Designing a minibinder for a streptococcal DUF1310 family protein

How can a small protein hold onto a surface that mixes an exposed strand edge, hydrophobic side chains and acidic groups? Each polar group it covers gives up water and needs a new partner. A site on a DUF1310 family protein from Streptococcus poses this problem for a 69-residue minibinder.

Target sequence: MVFKQHTEKEKMIAIAHSAEAMQIYEKHMKANDSRAFSEQGIIHNYKINDSELNYNPMGGMEVTVYVNNDTNKYFQFTILDNGNGKLESGSYIISADLDNDLETNKK

Starting binder: SRALRRYEVVVHVEVDGKRREVQQRPLDLPPAVGAKLVLPVTVDGRKVTVSDRIASIEDDVVTINYREQ

Backbone model:
């Protein structure tokens, strides 16, 4: 039976696209670009990469999002479930190309 | 899913002229030199958000050199 494998992928997608998870992504994006999601910001949009969703055996789910439709510009978030169904953020990675854009515009 | 890879993360932190090494939980993804890692750490009871580019990756050890200021 492979029912469990289908359920796990569907669960990962549901969590990654949840309002709570998206609030976490956007909080970190705004911490790096205070004008995110405006015409004046660097970050205009993001897309969650469903195919790269993965559980970490030490806990949490790793979520890659691409910024501005550019696969070279991404965040990788670690989303943690604290055991009460609430999500928390862990550490995250900003790709070098995206960080170059963000650092250039920090004035 | 591909097999998970554990990378130990060693952060060299300099705060108030004192150097410390802080090890963090392993990263599961293939990091690259030049990518920025953002992580909260605690140094002597103080919360410090390390935000710096990966300086090196050797033998599955990711090294970041962070200096506050």
């Amino acid at each position: 039976m492979v029912f469990k494998q289908h359920t796990e992928k569907e669960k990962m997608i549901a969590i990654a696209h949840s309002a709570e998870a998206m609030q976490i992504y956007e909080k970190h994006m705004k911490a790096n670009d205070s004008r995110a999601f405006s015409e004046q910001g660097i970050i205009h949009n993001y897309k969650i990469n469903d195919s790269e969703l993965n559980y970490n055996p030490m806990g949490g789910m790793e979520v890659t999002v691409y910024v501005n439709n550019d696969t070279n510009k991404y965040f990788q978030f670690t989303i943690l479930d604290n055991g009460n169904g609430k999500l928390e953020s862990g550490s995250y990675i900003i790709s070098a190309d995206l960080d170059n854009d963000l650092e250039t515009n920090k004035k | 899913s591909r097999a998970l890879r554990r990378y130990e993360v060693v952060v060299h932190v300099e705060v108030d002229g004192k150097r410390r090494e802080v090890q963090q939980r392993p990263l599961d993804l293939p990091p690259a030199v030049g990518a920025k890692l953002v992580l909260p750490v605690t140094v002597d009871g103080r919360k410090v958000t390390v935000s710096d580019r990966i300086a090196s990756i050797e033998d599955d050890v990711v090294t970041i050199n962070y200096r506050e200021q």

At the start, the binder's third strand pairs with the target's backbone at Y92 and I94, its K36 and R53 face a target helix bearing D99, N100 and E103, and its loops lie near target N56, P57, E62 and Q76. All structures and effects here come from computational prediction, and none is measured. Each candidate is made from the working design, the best so far, and compared with it.

1. Binder L4 rests against target N56 and P57, while G34 in the third strand grazes target A96. What happens to binding with L4V and G34M? Predicted binding falls sharply, and no reliable bound arrangement emerges. Valine may be too short to replace leucine, or methionine may crowd the strand, but the two mutations cannot be judged separately.

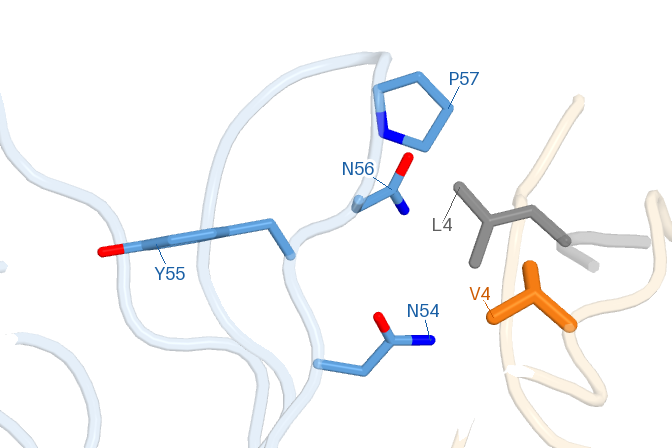
L4V laid onto the earlier pose near target N54, Y55, N56 and P57, with the old side chain gray, the new one orange and target residues blue. In every panel, a dashed line is a polar contact in that particular model; the discussion ignores those that don't recur across predictions.

2. Binder K36 pairs its backbone with target I94, lies against I94 and D99, and forms salt bridges to D99 and E103. Y66, in the fifth strand, has no lasting target contact. Would K36R with Y66H make the binder better? Probably, yes: the prediction improves, and this becomes the working design. R36 keeps lysine's contacts, and H66 stays off the interface. Binder D28 gains a backbone hydrogen bond to target Q76 and P30 meets target Y74, though R53 loses its packing on D99. Arginine's broad charged group may suit the acidic helix, but neither mutation is tested alone.

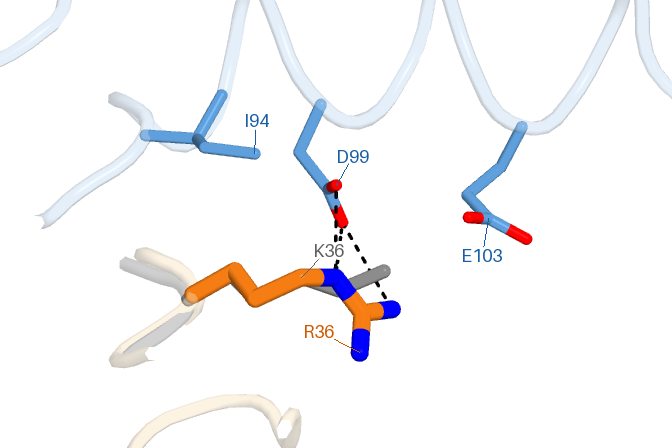
K36R beside target I94, D99 and E103.

3. Binder R2 sits in a loop without a steady target partner, while R36 bridges to target D99 and E103. Would a candidate with R2P and R36L outcompete the working design? No, it is predicted to lose by a wide margin. P2 stays unengaged, and L36 keeps the backbone pairing and packing but loses both salt bridges. Contacts around binder D28 also rearrange. The missing charge is the likeliest cause, although proline may contribute.

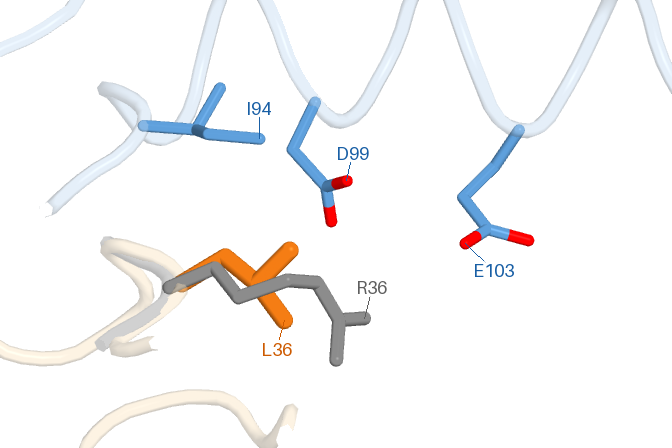
R36L beside target I94, D99 and E103.

4. Binder L4 now only brushes target Q76, and R36 holds its place against I94 and the acidic helix. Do L4H and R36Y strengthen the binder's hold? No, modelled binding gets much weaker, and the binder cannot be placed with confidence. Losing arginine's salt bridges probably matters more than altering a marginal loop contact, but this pair cannot establish that.

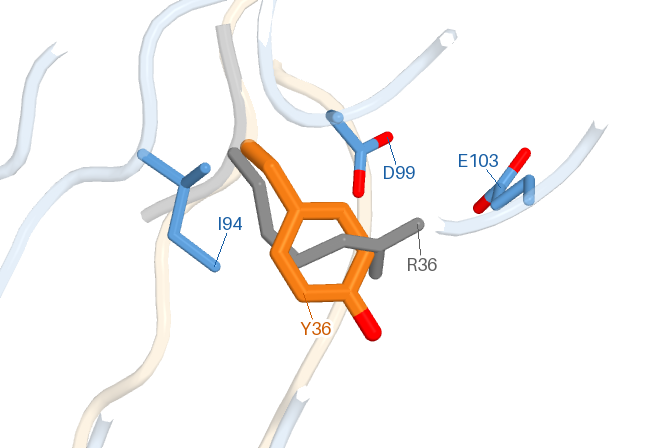
R36Y with target I94, D99 and E103.

5. Suppose R36Y comes alone, replacing the side chain that pairs with target D99 and E103. What happens to binding? It drops steeply in the prediction, again without a dependable pose. Tyrosine is therefore enough to do the damage without L4H. Its rigid, neutral ring presumably neither complements the carboxylates nor fits where flexible arginine does.

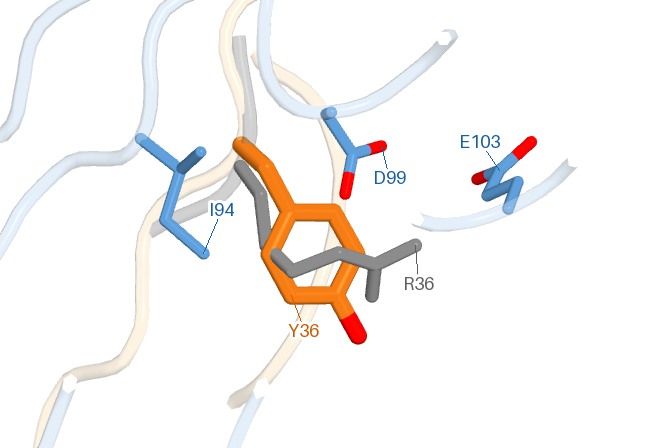
R36Y near target I94, D99 and E103.

6. Binder V33 is a loop residue with no regular target contact, whereas R36 both packs and forms salt bridges. Would V33I with R36I make the binder better? Probably not; its prediction looks far worse. I33 finds no partner, and I36 keeps the backbone bond to target I94 and the packing on I94 and D99. The salt bridges vanish, the pose shifts, and loop contacts with target Q76 and Y74 go. As with leucine, packing seems a poor substitute for charge.

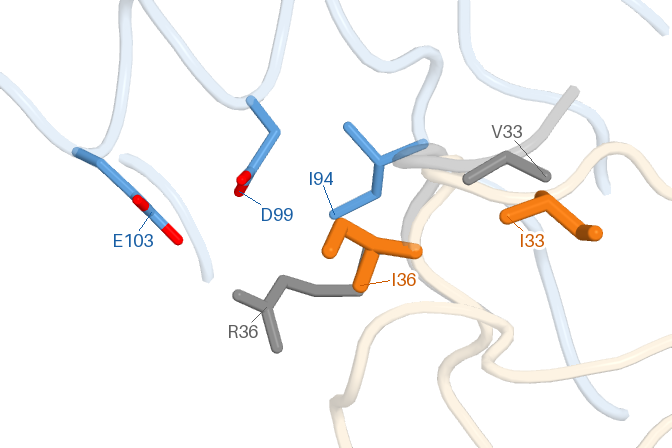
R36I and V33I with target I94, D99 and E103.

7. Binder V38 pairs with and leans on target Y92. R53, in the fourth strand, forms a salt bridge to target D99 and a hydrogen bond to N100. Would a candidate with V38I and R53S outcompete the working design? No, it is expected to lose. I38 keeps the Y92 contacts and also reaches I94, but S53 scarcely meets D99, and loop contacts with target Q76 and Y74 disappear. The lost polar links plausibly outweigh the added packing, though neither mutation is isolated.

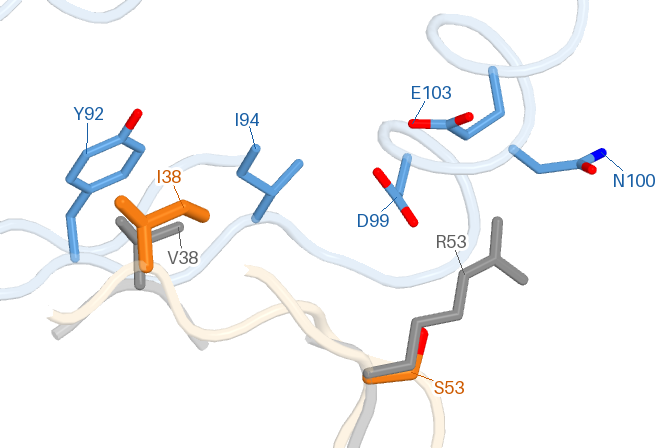
V38I and R53S with target Y92, I94, D99, N100 and E103.

8. Binder D28 makes a backbone hydrogen bond to target Q76, in a loop near the acidic target residue E62. Does D28V strengthen the binder's hold? Yes, predicted binding strengthens, and the mutation joins the working design. V28 nestles against target N56, P57 and E62. Binder R25 gains a hydrogen bond to the backbone of target M58, L27 replaces L29 against target I93, and R53 packs against D99 again, while P30 leaves target Y74. Valine probably helps by removing a negative charge near E62 and offering a nonpolar surface instead.

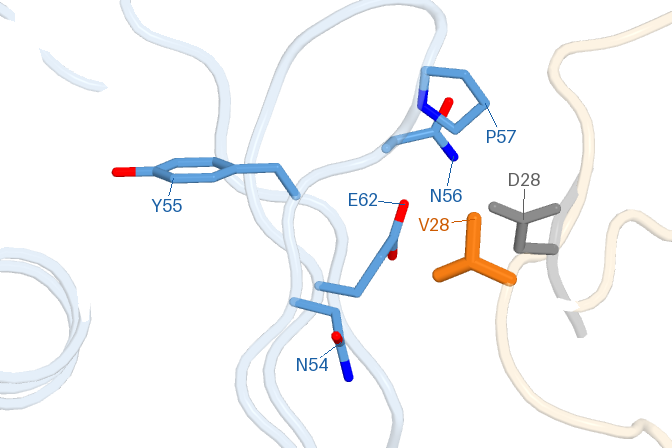
D28V among target N54, Y55, N56, P57 and E62.

9. Binder R36 and V38 pair with target I94 and Y92 respectively, and R36 also bridges to the acidic helix. If R36Y and V38L are introduced, what happens to binding? Computed binding decreases greatly, leaving no trustworthy pose. Tyrosine did this alone in the earlier design, so little can be learned about L38. The improved loop does not rescue the pair.

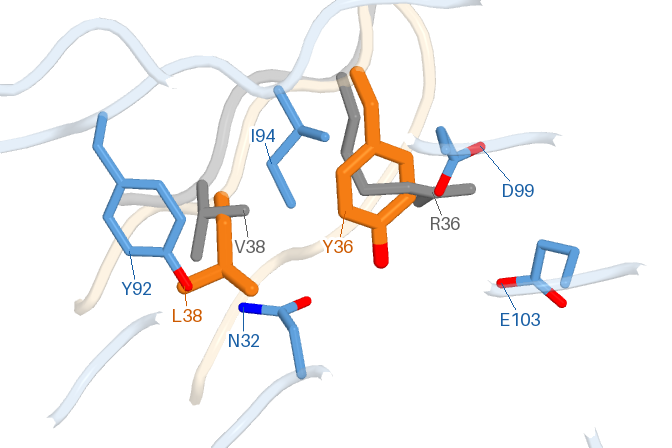
R36Y and V38L with target N32, Y92, I94, D99 and E103.

10. Binder G34, which has no side chain, makes only glancing contact with target A96. Would G34W make the binder better? Probably not; it looks worse in the model. W34 lies against target I93, and binder A35 gains a backbone pairing with I94 and contact with A96. However, the pose shifts, breaking the hydrogen bonds from binder R25 to target M58 and G59 and from P26 to target N56. Making room for the ring appears to cost more than the new contacts repay.

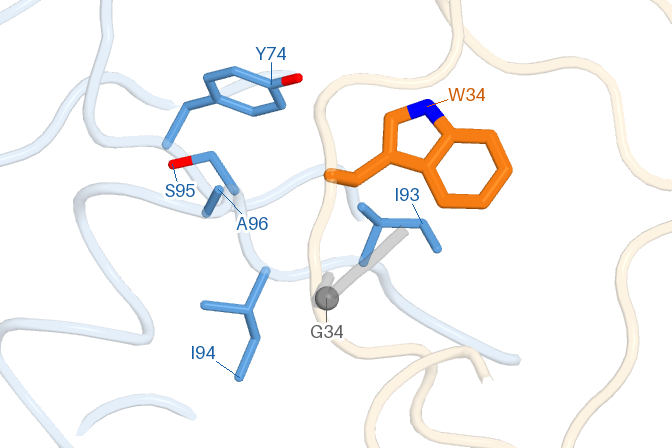
G34W, with the old binder laid onto the new pose, near target Y74, I93, I94, S95 and A96.

11. Binder P26 makes a backbone hydrogen bond to target N56 and touches M58, while L39 rests on target S91. Would a candidate with P26V and L39P outcompete the working design? No, it is predicted to fall far behind. Both new residues merely skim S91 in a shifted pose. Binder V28 now meets target Q76 and I93, and P40 meets target G90, but R25 loses its hydrogen bonds to M58 and G59. Removing one proline may loosen the loop, and adding another may distort the pairing strand.

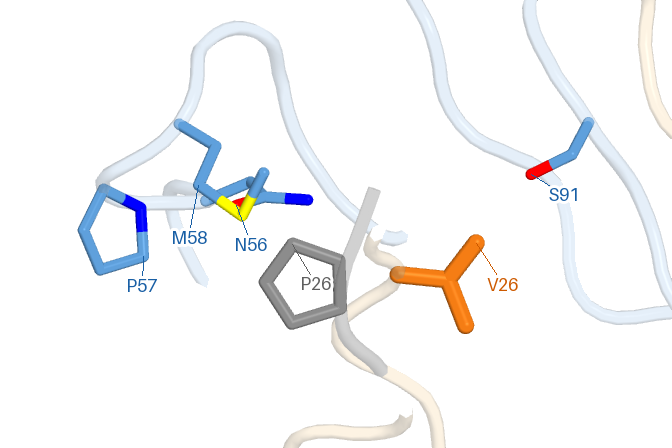
P26V with target N56, P57, M58 and S91.

12. Binder G34 lies just within reach of target A96. Does G34Y strengthen the binder's hold? No, predicted binding gets weaker. Y34 still hardly engages A96, although binder A35 gains contact with target S95. The contacts do not explain the loss. Since tryptophan also fares worse, the position may favor glycine's small size or backbone freedom.

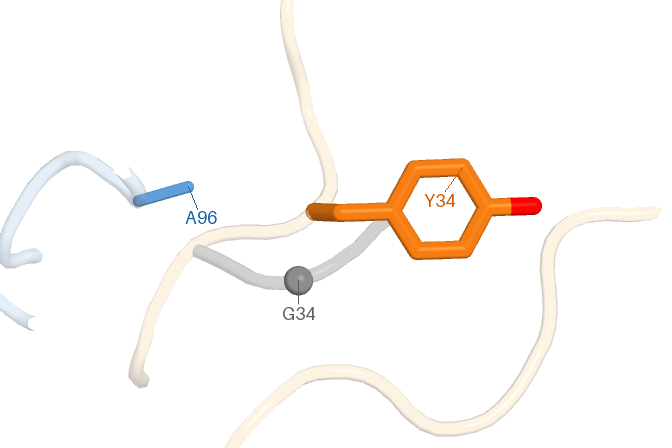
G34Y beside target A96.

13. Neither binder D60, in a loop, nor I64, in the fifth strand, touches the target consistently. What happens to binding with D60G and I64V? It increases in the prediction, and both mutations enter the working design. The new residues also stay off the interface, yet binder V28 and L29 gain backbone hydrogen bonds to target E62, while L27 and L37 leave target I93. A subtle adjustment of the fold, or less negative charge facing an acidic site, could be responsible, but neither mutation can take sole credit.

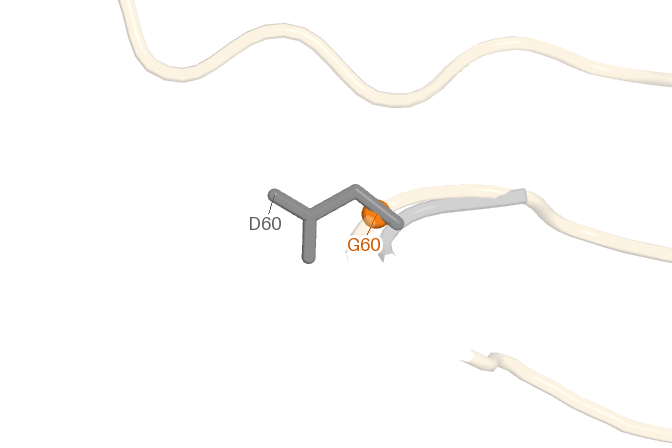
D60G, with no target residue close enough to be drawn.

14. In the new working design, binder R36 still pairs with target I94 and packs against I94 and D99, but its only salt bridge is to D99. Would R36Y make this binder better? Probably not; the prediction is far worse, with no settled placement on the target. Even without the E103 bridge, this position seems to need a flexible, positive side chain.

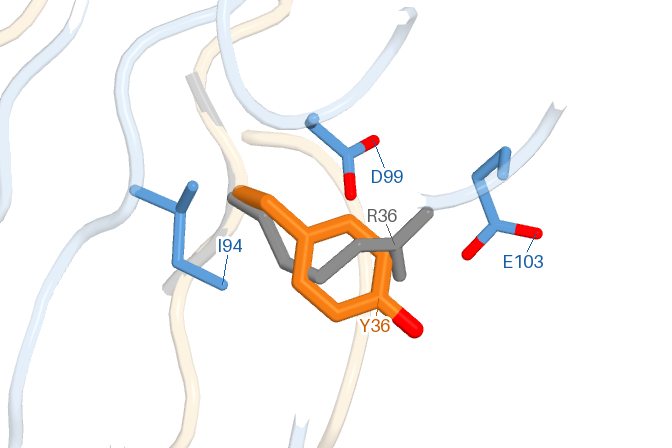
R36Y alongside target I94, D99 and E103.

15. Binder V28 sits against target P57 and E62 and makes a backbone hydrogen bond to E62. Would the V28I candidate outcompete the working design? Plausibly not; the predictions are about evenly matched, so valine stays. I28 keeps the packing and extends it to target N54, and binder L37 regains target I93, but the backbone bonds from positions 28 and 29 to E62 are lost. The gains and losses may roughly cancel.

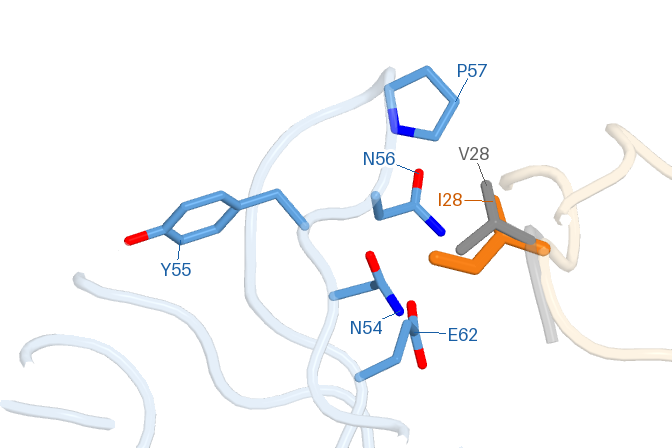
V28I among target N54, Y55, N56, P57 and E62.

16. Binder R36 engages target I94 through its backbone and D99 through its charge. Does R36P strengthen the binder's hold? No, binding is predicted to weaken greatly, and no credible pose remains. Proline lacks both a positive charge and a backbone amide hydrogen, so it probably disrupts the strand pairing as well as removing the salt bridge.

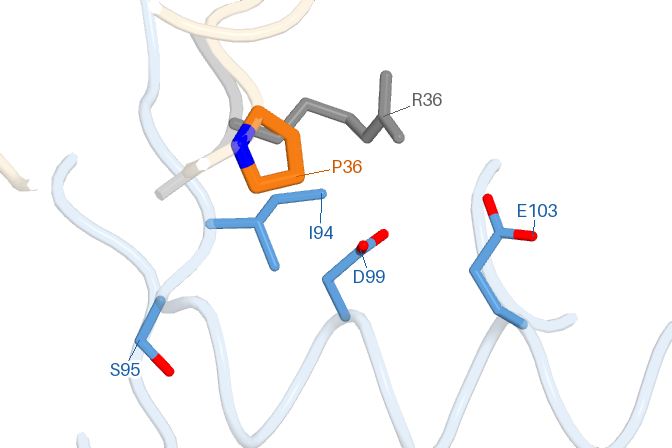
R36P with target I94, S95, D99 and E103.

The best design overall is candidate 13, which carries K36R, Y66H, D28V, D60G and I64V. Its predicted binding is far better than the starting binder's, and its interface is modelled with confidence.

Final binder: SRALRRYEVVVHVEVDGKRREVQQRPLVLPPAVGARLVLPVTVDGRKVTVSDRIASIEDGVVTVNHREQ

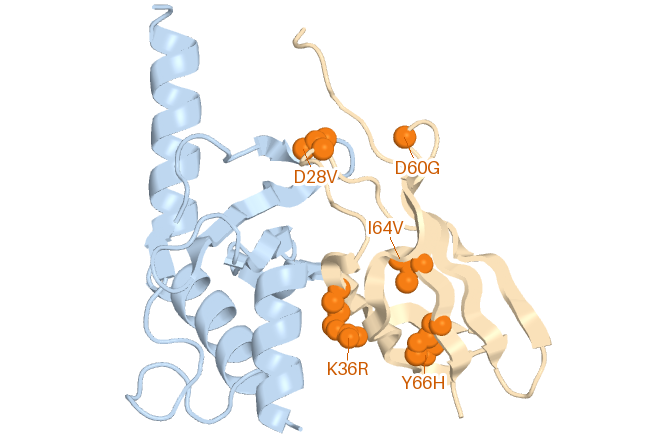
The whole final complex, with the target pale blue, the binder pale orange and side chains that differ from the start as orange spheres.

The predictions favor a binder that pairs a strand with the target's backbone and presents positive charge to the neighboring helix. Binder positions 36 and 38 pair with target I94 and Y92, flanked by A35 on target S95 and L39 on target S91. Position 36 calls for a long, positive side chain, arginine in the best design, to reach target D99. Binder R53 adds links to D99 and N100 and appears worth keeping, as does valine at 38, although both are only changed alongside other mutations.

The binder loop from 25 to 29 carries the rest of the interface. R25 and P26 hydrogen bond to the target stretch from N56 to G59, and the backbone at 28 and 29 bonds to target E62. At 28, the predictions prefer a branched, nonpolar side chain to aspartate, with valine and isoleucine about equal. They argue against neutral replacements at 36, aromatic rings in place of G34 and proline at 36 or possibly 39, and against extra packing that comes at the expense of the salt bridges or the hydrogen bonds made by R25 and P26.